# Substitutions in a nanobody against a Fusobacterium PemK/MazF toxin

The target is a PemK/MazF family toxin from a type II toxin-antitoxin system of Fusobacterium.

Target sequence: MVKEVIKSNENKGGAQSMAKMVEKVKKAKGKKEFLQFEVYLLKLDPTVGAEINKKRPCLIVSNSIANEGFETVWILPITSKVHNFPTRIPFLNDKEEKNYIAVDQLRVVDKGRLSKYLYTITDSEVIDEVYEKINLMLYRKK

Starting nanobody (VHH) sequence: QVQLVESGGGLVQAGGSLRLSCAASGSIADAIGVGWYRQAPGKQRELVAAILSTGFTKYADSVKGRFTLSRDNAKNTVYLQMNSLKPEDTAVYYCNVTLDRRYWGQGTQVTVSS

The predicted pose of the binder on its target:
């Protein structure tokens, strides 16, 4: 599927936040690109213990420039199962079904694990809460 | 099915205040999020403020410190207190509530004269 492309990655001191947000880039060669906030179906196994397993929708949280340059991406699994964890963020998916982004299950995965594009999260309040919860997980006590 | 009705818009002098209200026809207690968006002529609709069910709040940079979003679940109402209003705040303000889907109000005009 061909999508509109507006992209120039230039480092100008104090880079614009928009310049770091990459809209979907379409190459004439048809190579697959993994953009930030895209949701892909991927197989999480092998896993152990409390790790979310099976084939799940996962939200790409690493930025699109890093995704282009590395063989891996950072992801958060998405689940429909309710857990009473403060790190589970509710939202409506592309089918208007209530799902939860599991910020407590952040993983680095090889791009080869990402099988099918499902949808993109565009709600800025959901995205910003993801960042806030990641920062909470990394909070350094003063 | 939930209907949202905004009120409290109008004409106000720069530096003045307005309080917008958004009355919901049903319960908003289980909403994933509530908030306000605005759209000025010739511009895209933008988020002004949101409160999510997790307690997370977001304000647009342009309104931080001047606008306060609140909700009253018992009255099924969402509020936006707008202080220190500027001409650039002139827009149609839309209430938004996310439950089983996103619900939108019809909008209320806010006009800030210099």
């Amino acid at each position: 599927m061909v999508k509109e492309v507006i992209k120039s990655n230039e480092n100008k001191g104090g880079a614009q936040s928009m310049a770091k947000m990459v809209e979907k880039v379409k190459k004439a060669k048809g190579k697959k690109e993994f953009l930030q906030f895209e949701v892909y179906l991927l197989k999480l196994d092998p896993t152990v213990g409390a790790e979310i397993n099976k084939k799940r929708p996962c939200l790409i949280v690493s930025n699109s420039i890093a995704n282009e340059g590395f063989e891996t991406v950072w992801i958060l699994p998405i689940t429909s199962k309710v857990h009473n964890f403060p790190t589970r963020i509710p939202f409506l998916n592309d089918k208007e079904e209530k799902n939860y982004i599991a910020v407590d299950q952040l993983r680095v995965v090889d791009k080869g694990r990402l099988s099918k594009y499902l949808y993109t999260i565009t709600d800025s309040e959901v995205i910003d809460e993801v960042y806030e919860k990641i920062n909470l997980m990394l909070y350094r006590k003063k | 099915q939930v209907q949202l009705v905004e009120s409290g818009g109008g004409l106000v002098q720069a530096g003045g205040s307005l309080r917008l209200s958004c009355a919901a026809s049903g319960s908003i207690a289980d909403a994933i999020g509530v908030g306000w968006y605005r759209q000025a002529p010739g511009k895209q609709r933008e988020l002004v403020a949101a409160i999510l069910s997790t307690g997370f709040t977001k304000y647009a940079d342009s309104v931080k410190g001047r606008f306060t979003l609140s909700r009253d679940n018992a009255k099924n109402t969402v509020y936006l207190q707008m202080n220190s209003l500027k001409p650039e705040d002139t827009a149609v303000y839309y209430c938004n509530v996310t439950l089983d889907r996103r619900y939108w109000g019809q909008g209320t005009q806010v006009t800030v004269s210099s």

Residues are numbered sequentially along each chain, without an antibody numbering scheme. All structures and binding effects described here are computed rather than measured.

The site has two parts. An acidic target helix presents Glu125, Asp128, Glu129 and Glu132, with Asp123 just before it. Nearby, a target strand offers a nonpolar patch of Pro90, Phe91 and Leu92, bordered by Glu96 and Lys98.

The nanobody meets this patch with Ile32 of CDR1 and Thr98 of CDR3. Its CDR2 residues Ala50, Leu52, Thr54, Phe56 and Lys58 lie along the helix, while framework residues Tyr37 and Leu47 and CDR3 residue Arg102 converge on target Glu125.

## Step 1: L52G/S53N/R102L

L52G/S53N/R102L scores below the starting design, which is the initial running best. Originally, Leu52 rests against target Glu125 and Glu129, Ser53 grazes Pro90, and Arg102 forms salt bridges with Asp123 and Glu125. The variant cannot be placed reliably, but glycine presumably gives up packing, and leucine has no charge to pair with acids.

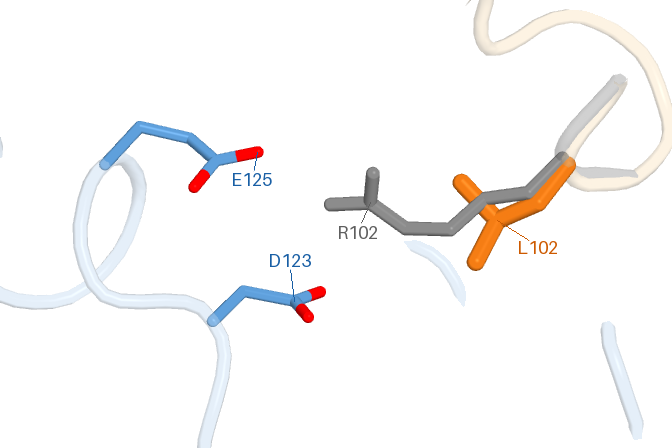
R102L overlaid on the earlier pose near target Asp123 and Glu125, with the old side chain gray, the new one orange and target residues blue. Each close-up shows one of several predicted models, with close polar atoms joined by dashes; the text follows the consensus of the predictions, so the two can differ.

## Step 2: R101N

The single substitution R101N also scores below the running best. Arg101 of CDR3 only brushes target Leu92 and Glu96, and the variant has no dependable pose. Such light contacts explain little, although losing a positive charge near an acidic surface may matter.

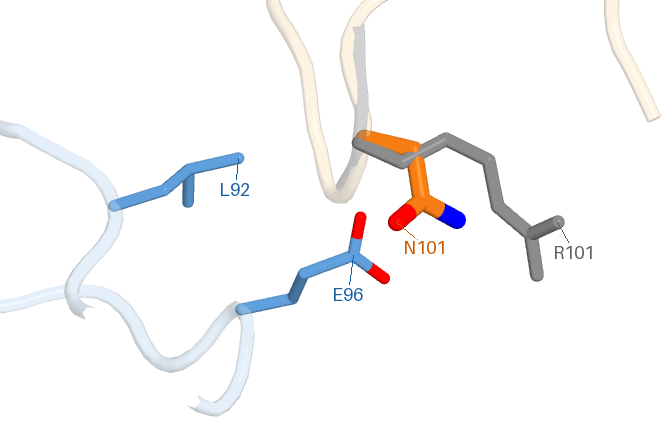
R101N overlaid on the earlier pose, beside target Leu92 and Glu96.

## Step 3: R101Y

With R101Y, the design again scores below the running best, and its placement is uncertain. Neither a small amide nor a large aromatic ring replaces this arginine, which suggests that charge counts for more than size here.

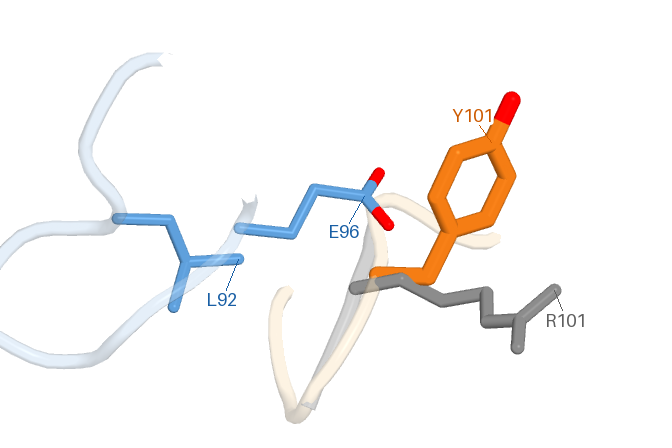
R101Y on the earlier pose, with target Leu92 and Glu96.

## Step 4: R102F

R102F scores below the running best. No reliable complex emerges, but phenylalanine cannot keep the salt bridges to target Asp123 and Glu125. Because the substitution stands alone, it points to a contribution from Arg102 itself, probably through charge pairing.

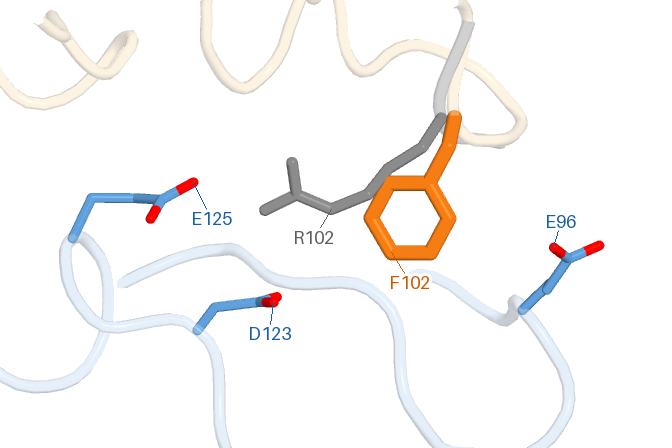
R102F superimposed on the earlier pose, near target Glu96, Asp123 and Glu125.

## Step 5: T54N/F56N/R102Y

The combination T54N/F56N/R102Y scores below the running best. Beforehand, Thr54 touches target Pro90 and hydrogen-bonds to Glu129, while Phe56 lies across Asp128, Glu129 and Glu132. Even acidic side chains have methylene groups against which a ring can rest. The new contacts are unresolved, and disturbed CDR2 packing cannot be separated from the loss of Arg102.

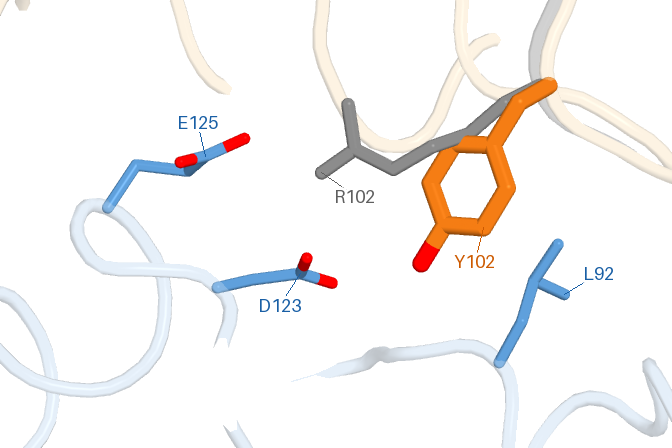
R102Y on the earlier pose, with target Leu92, Asp123 and Glu125.

## Step 6: S53D

On its own, S53D scores below the running best. Ser53 makes only glancing contact with target Pro90, and the variant's pose is uncertain, so contacts offer no explanation. An added negative charge may be unwelcome near the acidic helix.

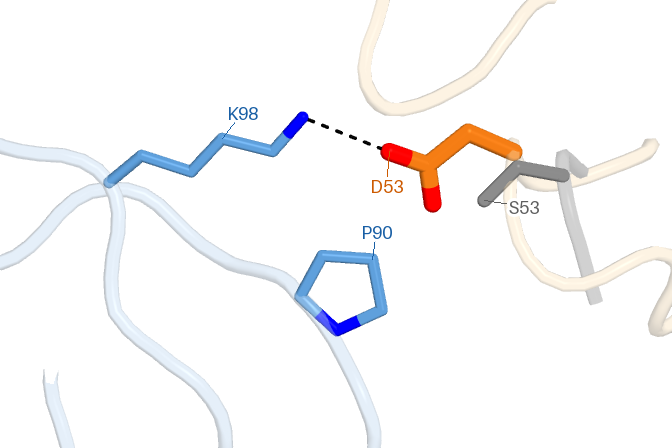
S53D with target Pro90 and Lys98.

## Step 7: L99I/D100N/R101H

The CDR3 variant L99I/D100N/R101H scores below the running best. All three original residues skim target Leu92, and the last two also skim Glu96. No trustworthy pose shows their replacements. The result agrees with the earlier losses of Arg101, though the other substitutions may contribute.

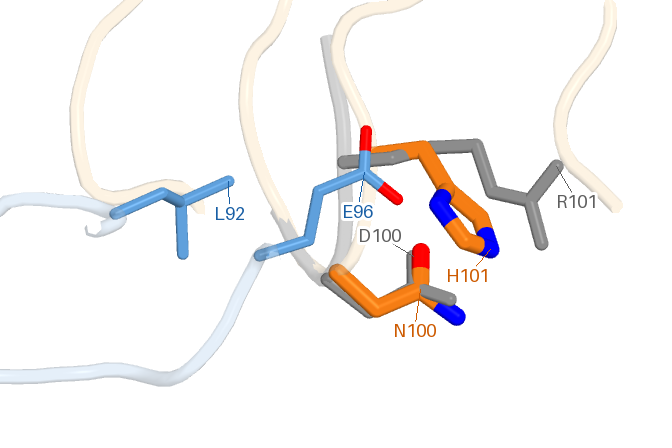
R101H and D100N overlaid on the earlier pose, near target Leu92 and Glu96.

## Step 8: F56K/L99D/R102N

F56K/L99D/R102N scores below the running best, which is still the starting design. Lysine might seem suited to the acidic helix, but it replaces the ring that lies there. The nanobody also loses its Arg102 salt bridges and gains an acid near target Leu92. Without a reliable pose, these possible costs remain entangled.

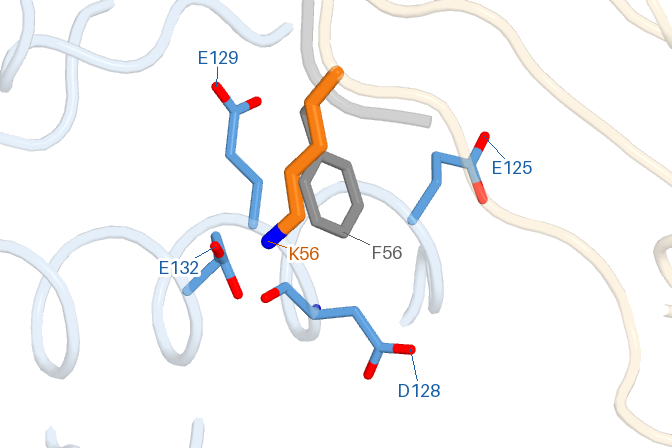
F56K on the earlier pose, facing target Glu125, Asp128, Glu129 and Glu132.

## Step 9: L52R

L52R scores far above the running best and is carried forward. Leucine offered only packing against target Glu125 and Glu129. Arginine keeps the packing against Glu125, forms a salt bridge with Glu129 and hydrogen-bonds to the backbone of Pro90, while nanobody Lys58 loses contact with target Ser124.

The large gain in predicted binding probably reflects both parts of arginine: its hydrocarbon stem packs much as leucine does, and its charged tip links the target's helix and strand.

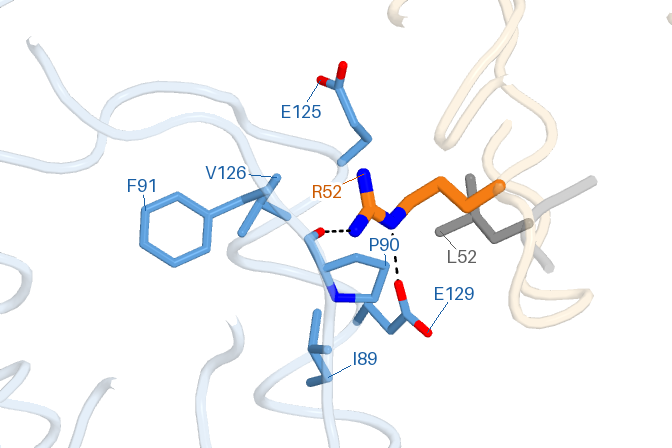
L52R among target Pro90, Phe91, Glu125 and Glu129.

## Step 10: S53D/T98I/L99V

Built on the Arg52 design, S53D/T98I/L99V scores below that running best. Ile98 rests on target Leu92 as threonine did, positions 53 and 99 stay peripheral, and nanobody Lys58 gains contact with target Glu125. These contacts do not explain the decline, though S53D was also unfavorable alone.

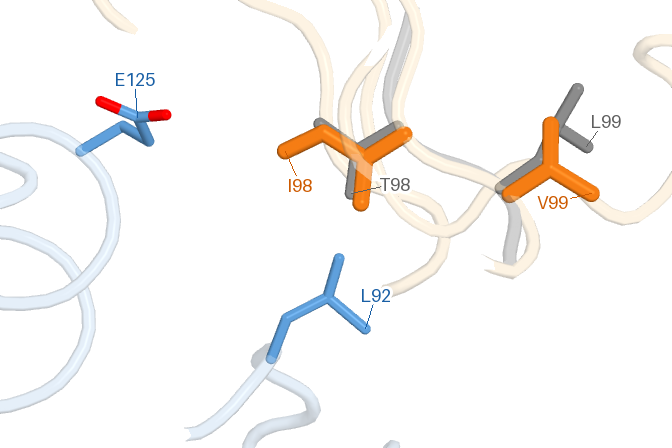
T98I and L99V with target Leu92 and Glu125.

## Step 11: S53D/L99E/R102N

S53D/L99E/R102N likewise scores below the running best. Asn102 touches target Lys12 in place of the salt bridges to Asp123 and Glu125, and the two new acids hardly reach the target. Nanobody Lys58 gains packing against target Ser124 and Glu125, apparently too little to offset a poorer match of charges.

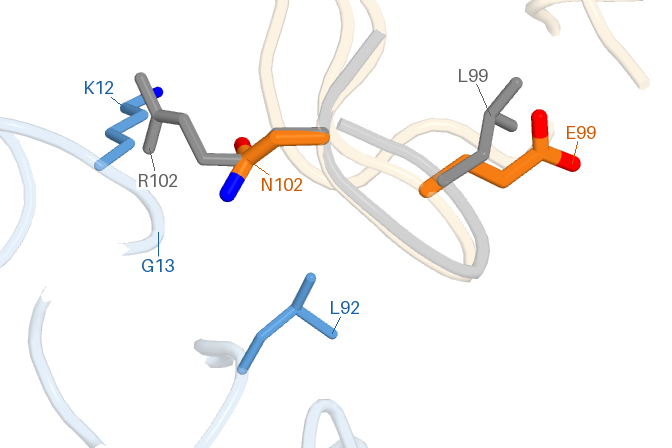
R102N and L99E near target Lys12, Gly13 and Leu92, with the old binder overlaid on the new pose.

## Step 12: R52M/S53I/D100N

With R52M/S53I/D100N, the design scores far below the running best. Met52 still lies against target Glu125 but lacks the Glu129 salt bridge and the hydrogen bond to Pro90. Positions 53 and 100 keep their faint contacts, so losing the arginine tip is the likeliest cause, although it is not isolated.

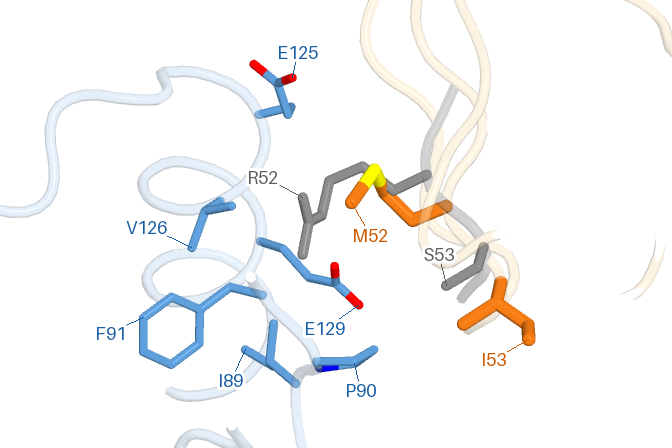
R52M and S53I beside target Pro90, Glu125 and Glu129.

## Step 13: A29S/I32L/K58G

A29S/I32L/K58G scores above the running best, and all three substitutions are carried forward with L52R. Position 29 has no stable target contact before or after. Leu32 covers target Pro90, Phe91, Leu92 and Lys98, just as isoleucine did. Lys58, which by now only grazes target Asp128, becomes a glycine without steady contact, and nanobody Leu47 gains packing against target Ser124.

A better fit on the strand or more room beside the helix could be responsible, but no single substitution can be credited.

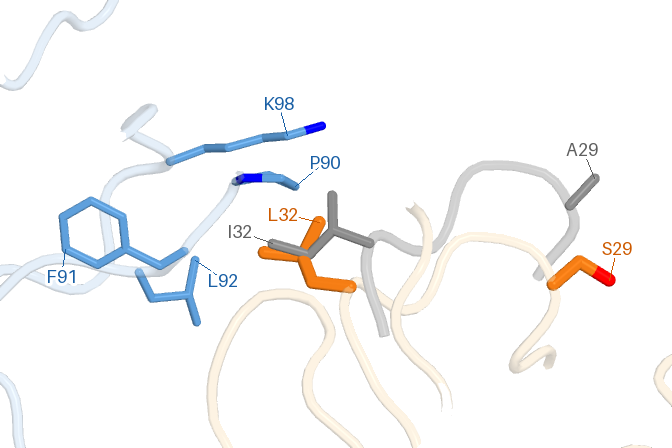
I32L and A29S with target Pro90, Phe91, Leu92 and Lys98.

## Step 14: A50H/T54K/R101D

Against the updated running best, A50H/T54K/R101D scores far below. The variant has no dependable pose. Histidine may crowd target Glu125 where alanine fitted, lysine may forfeit threonine's hydrogen bond to Glu129, and aspartate could repel Glu96, against which nanobody Arg101 now rests.

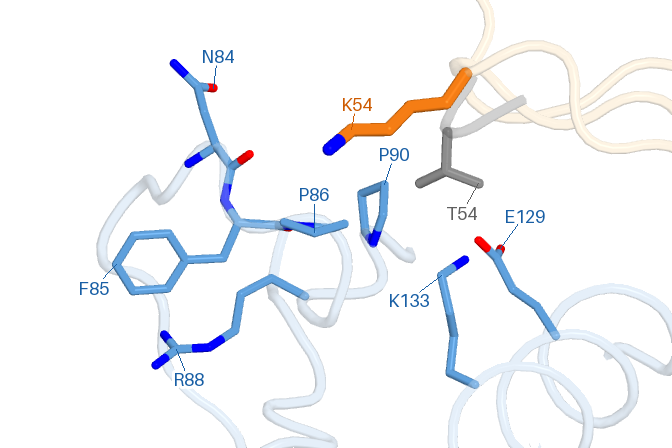
T54K overlaid on the earlier pose, near target Arg88, Pro90, Glu129 and Lys133.

## Step 15: L32Y/R52I/F56H

L32Y/R52I/F56H scores far below the running best, and its placement is unresolved. Isoleucine cannot reproduce the polar bonds from Arg52 to target Pro90 and Glu129. Tyrosine may also be too bulky for the strand patch, and histidine may cover the helix less well than phenylalanine.

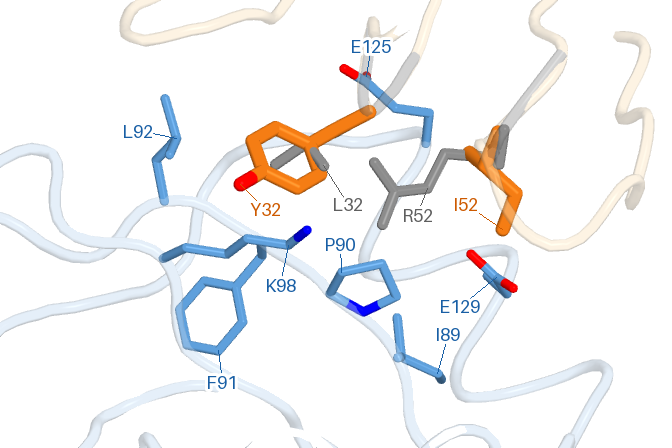
R52I and L32Y on the earlier pose, with target Pro90, Leu92, Lys98, Glu125 and Glu129.

## Step 16: R52Y/D100E/R102H

The variant R52Y/D100E/R102H scores far below the running best. It removes both arginines that form salt bridges to target Asp123, Glu125 and Glu129. No reliable pose is available, but that loss seems a likelier cause than lengthening the peripheral acid at position 100.

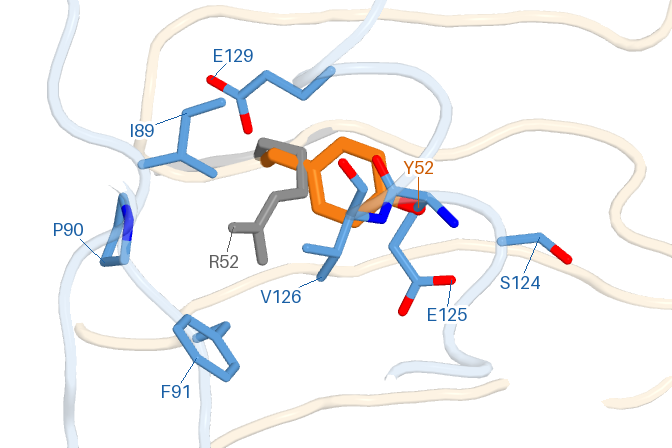
R52Y superimposed on the earlier pose, near target Pro90, Glu125 and Glu129.

## Step 17: A50G/T54D/F56V

A50G/T54D/F56V scores far below the running best. Its contacts are uncertain, but glycine and valine both offer the helix less surface, and aspartate puts a negative charge where Thr54 hydrogen-bonds to target Glu129. Every arginine is retained, so those residues alone appear insufficient.

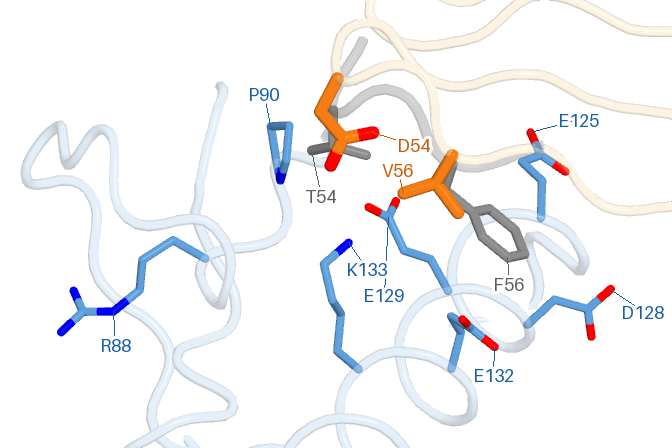
T54D and F56V on the earlier pose, with target Pro90, Asp128, Glu129 and Glu132.

## The final design: A29S/I32L/L52R/K58G

The best design overall comes from step 13. It scores far above the starting nanobody, and its interface is predicted with confidence.

Final sequence: QVQLVESGGGLVQAGGSLRLSCAASGSISDALGVGWYRQAPGKQRELVAAIRSTGFTGYADSVKGRFTLSRDNAKNTVYLQMNSLKPEDTAVYYCNVTLDRRYWGQGTQVTVSS

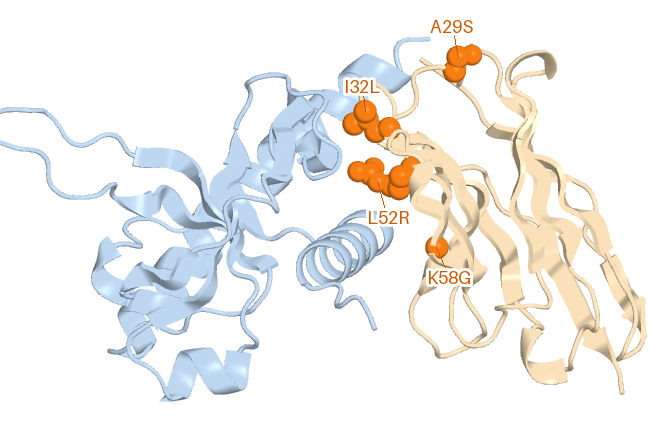
The final complex, with the target pale blue, the nanobody pale orange and side chains that differ from the start as orange spheres.

## What this target wants from a binder

The predictions favor well-placed positive charge against the target's acids. Arginine at binder position 52 has the clearest support, reaching both target Glu129 and the Pro90 backbone. Binder Arg102 pairs with target Asp123 and Glu125, and Arg101 is preferred beside target Glu96. Not every positive charge is needed, since the best design lacks Lys58.

Around these arginines, the modelled interface relies on close packing. Aliphatic Leu32 and compact Thr98 cover the target's nonpolar strand, while Leu47, small Ala50 and aromatic Phe56 lie against its helix. The hydroxyl-bearing Tyr37 and Thr54 hydrogen-bond to target Glu125 and Glu129, respectively. These preferences are less certain, because the positions change only in combination or not at all.

The predictions disfavor replacing any of the three arginines with a neutral residue or adding an acid at position 53. More tentatively, they argue against new acids elsewhere in the binding loops and against giving up the phenyl ring at position 56.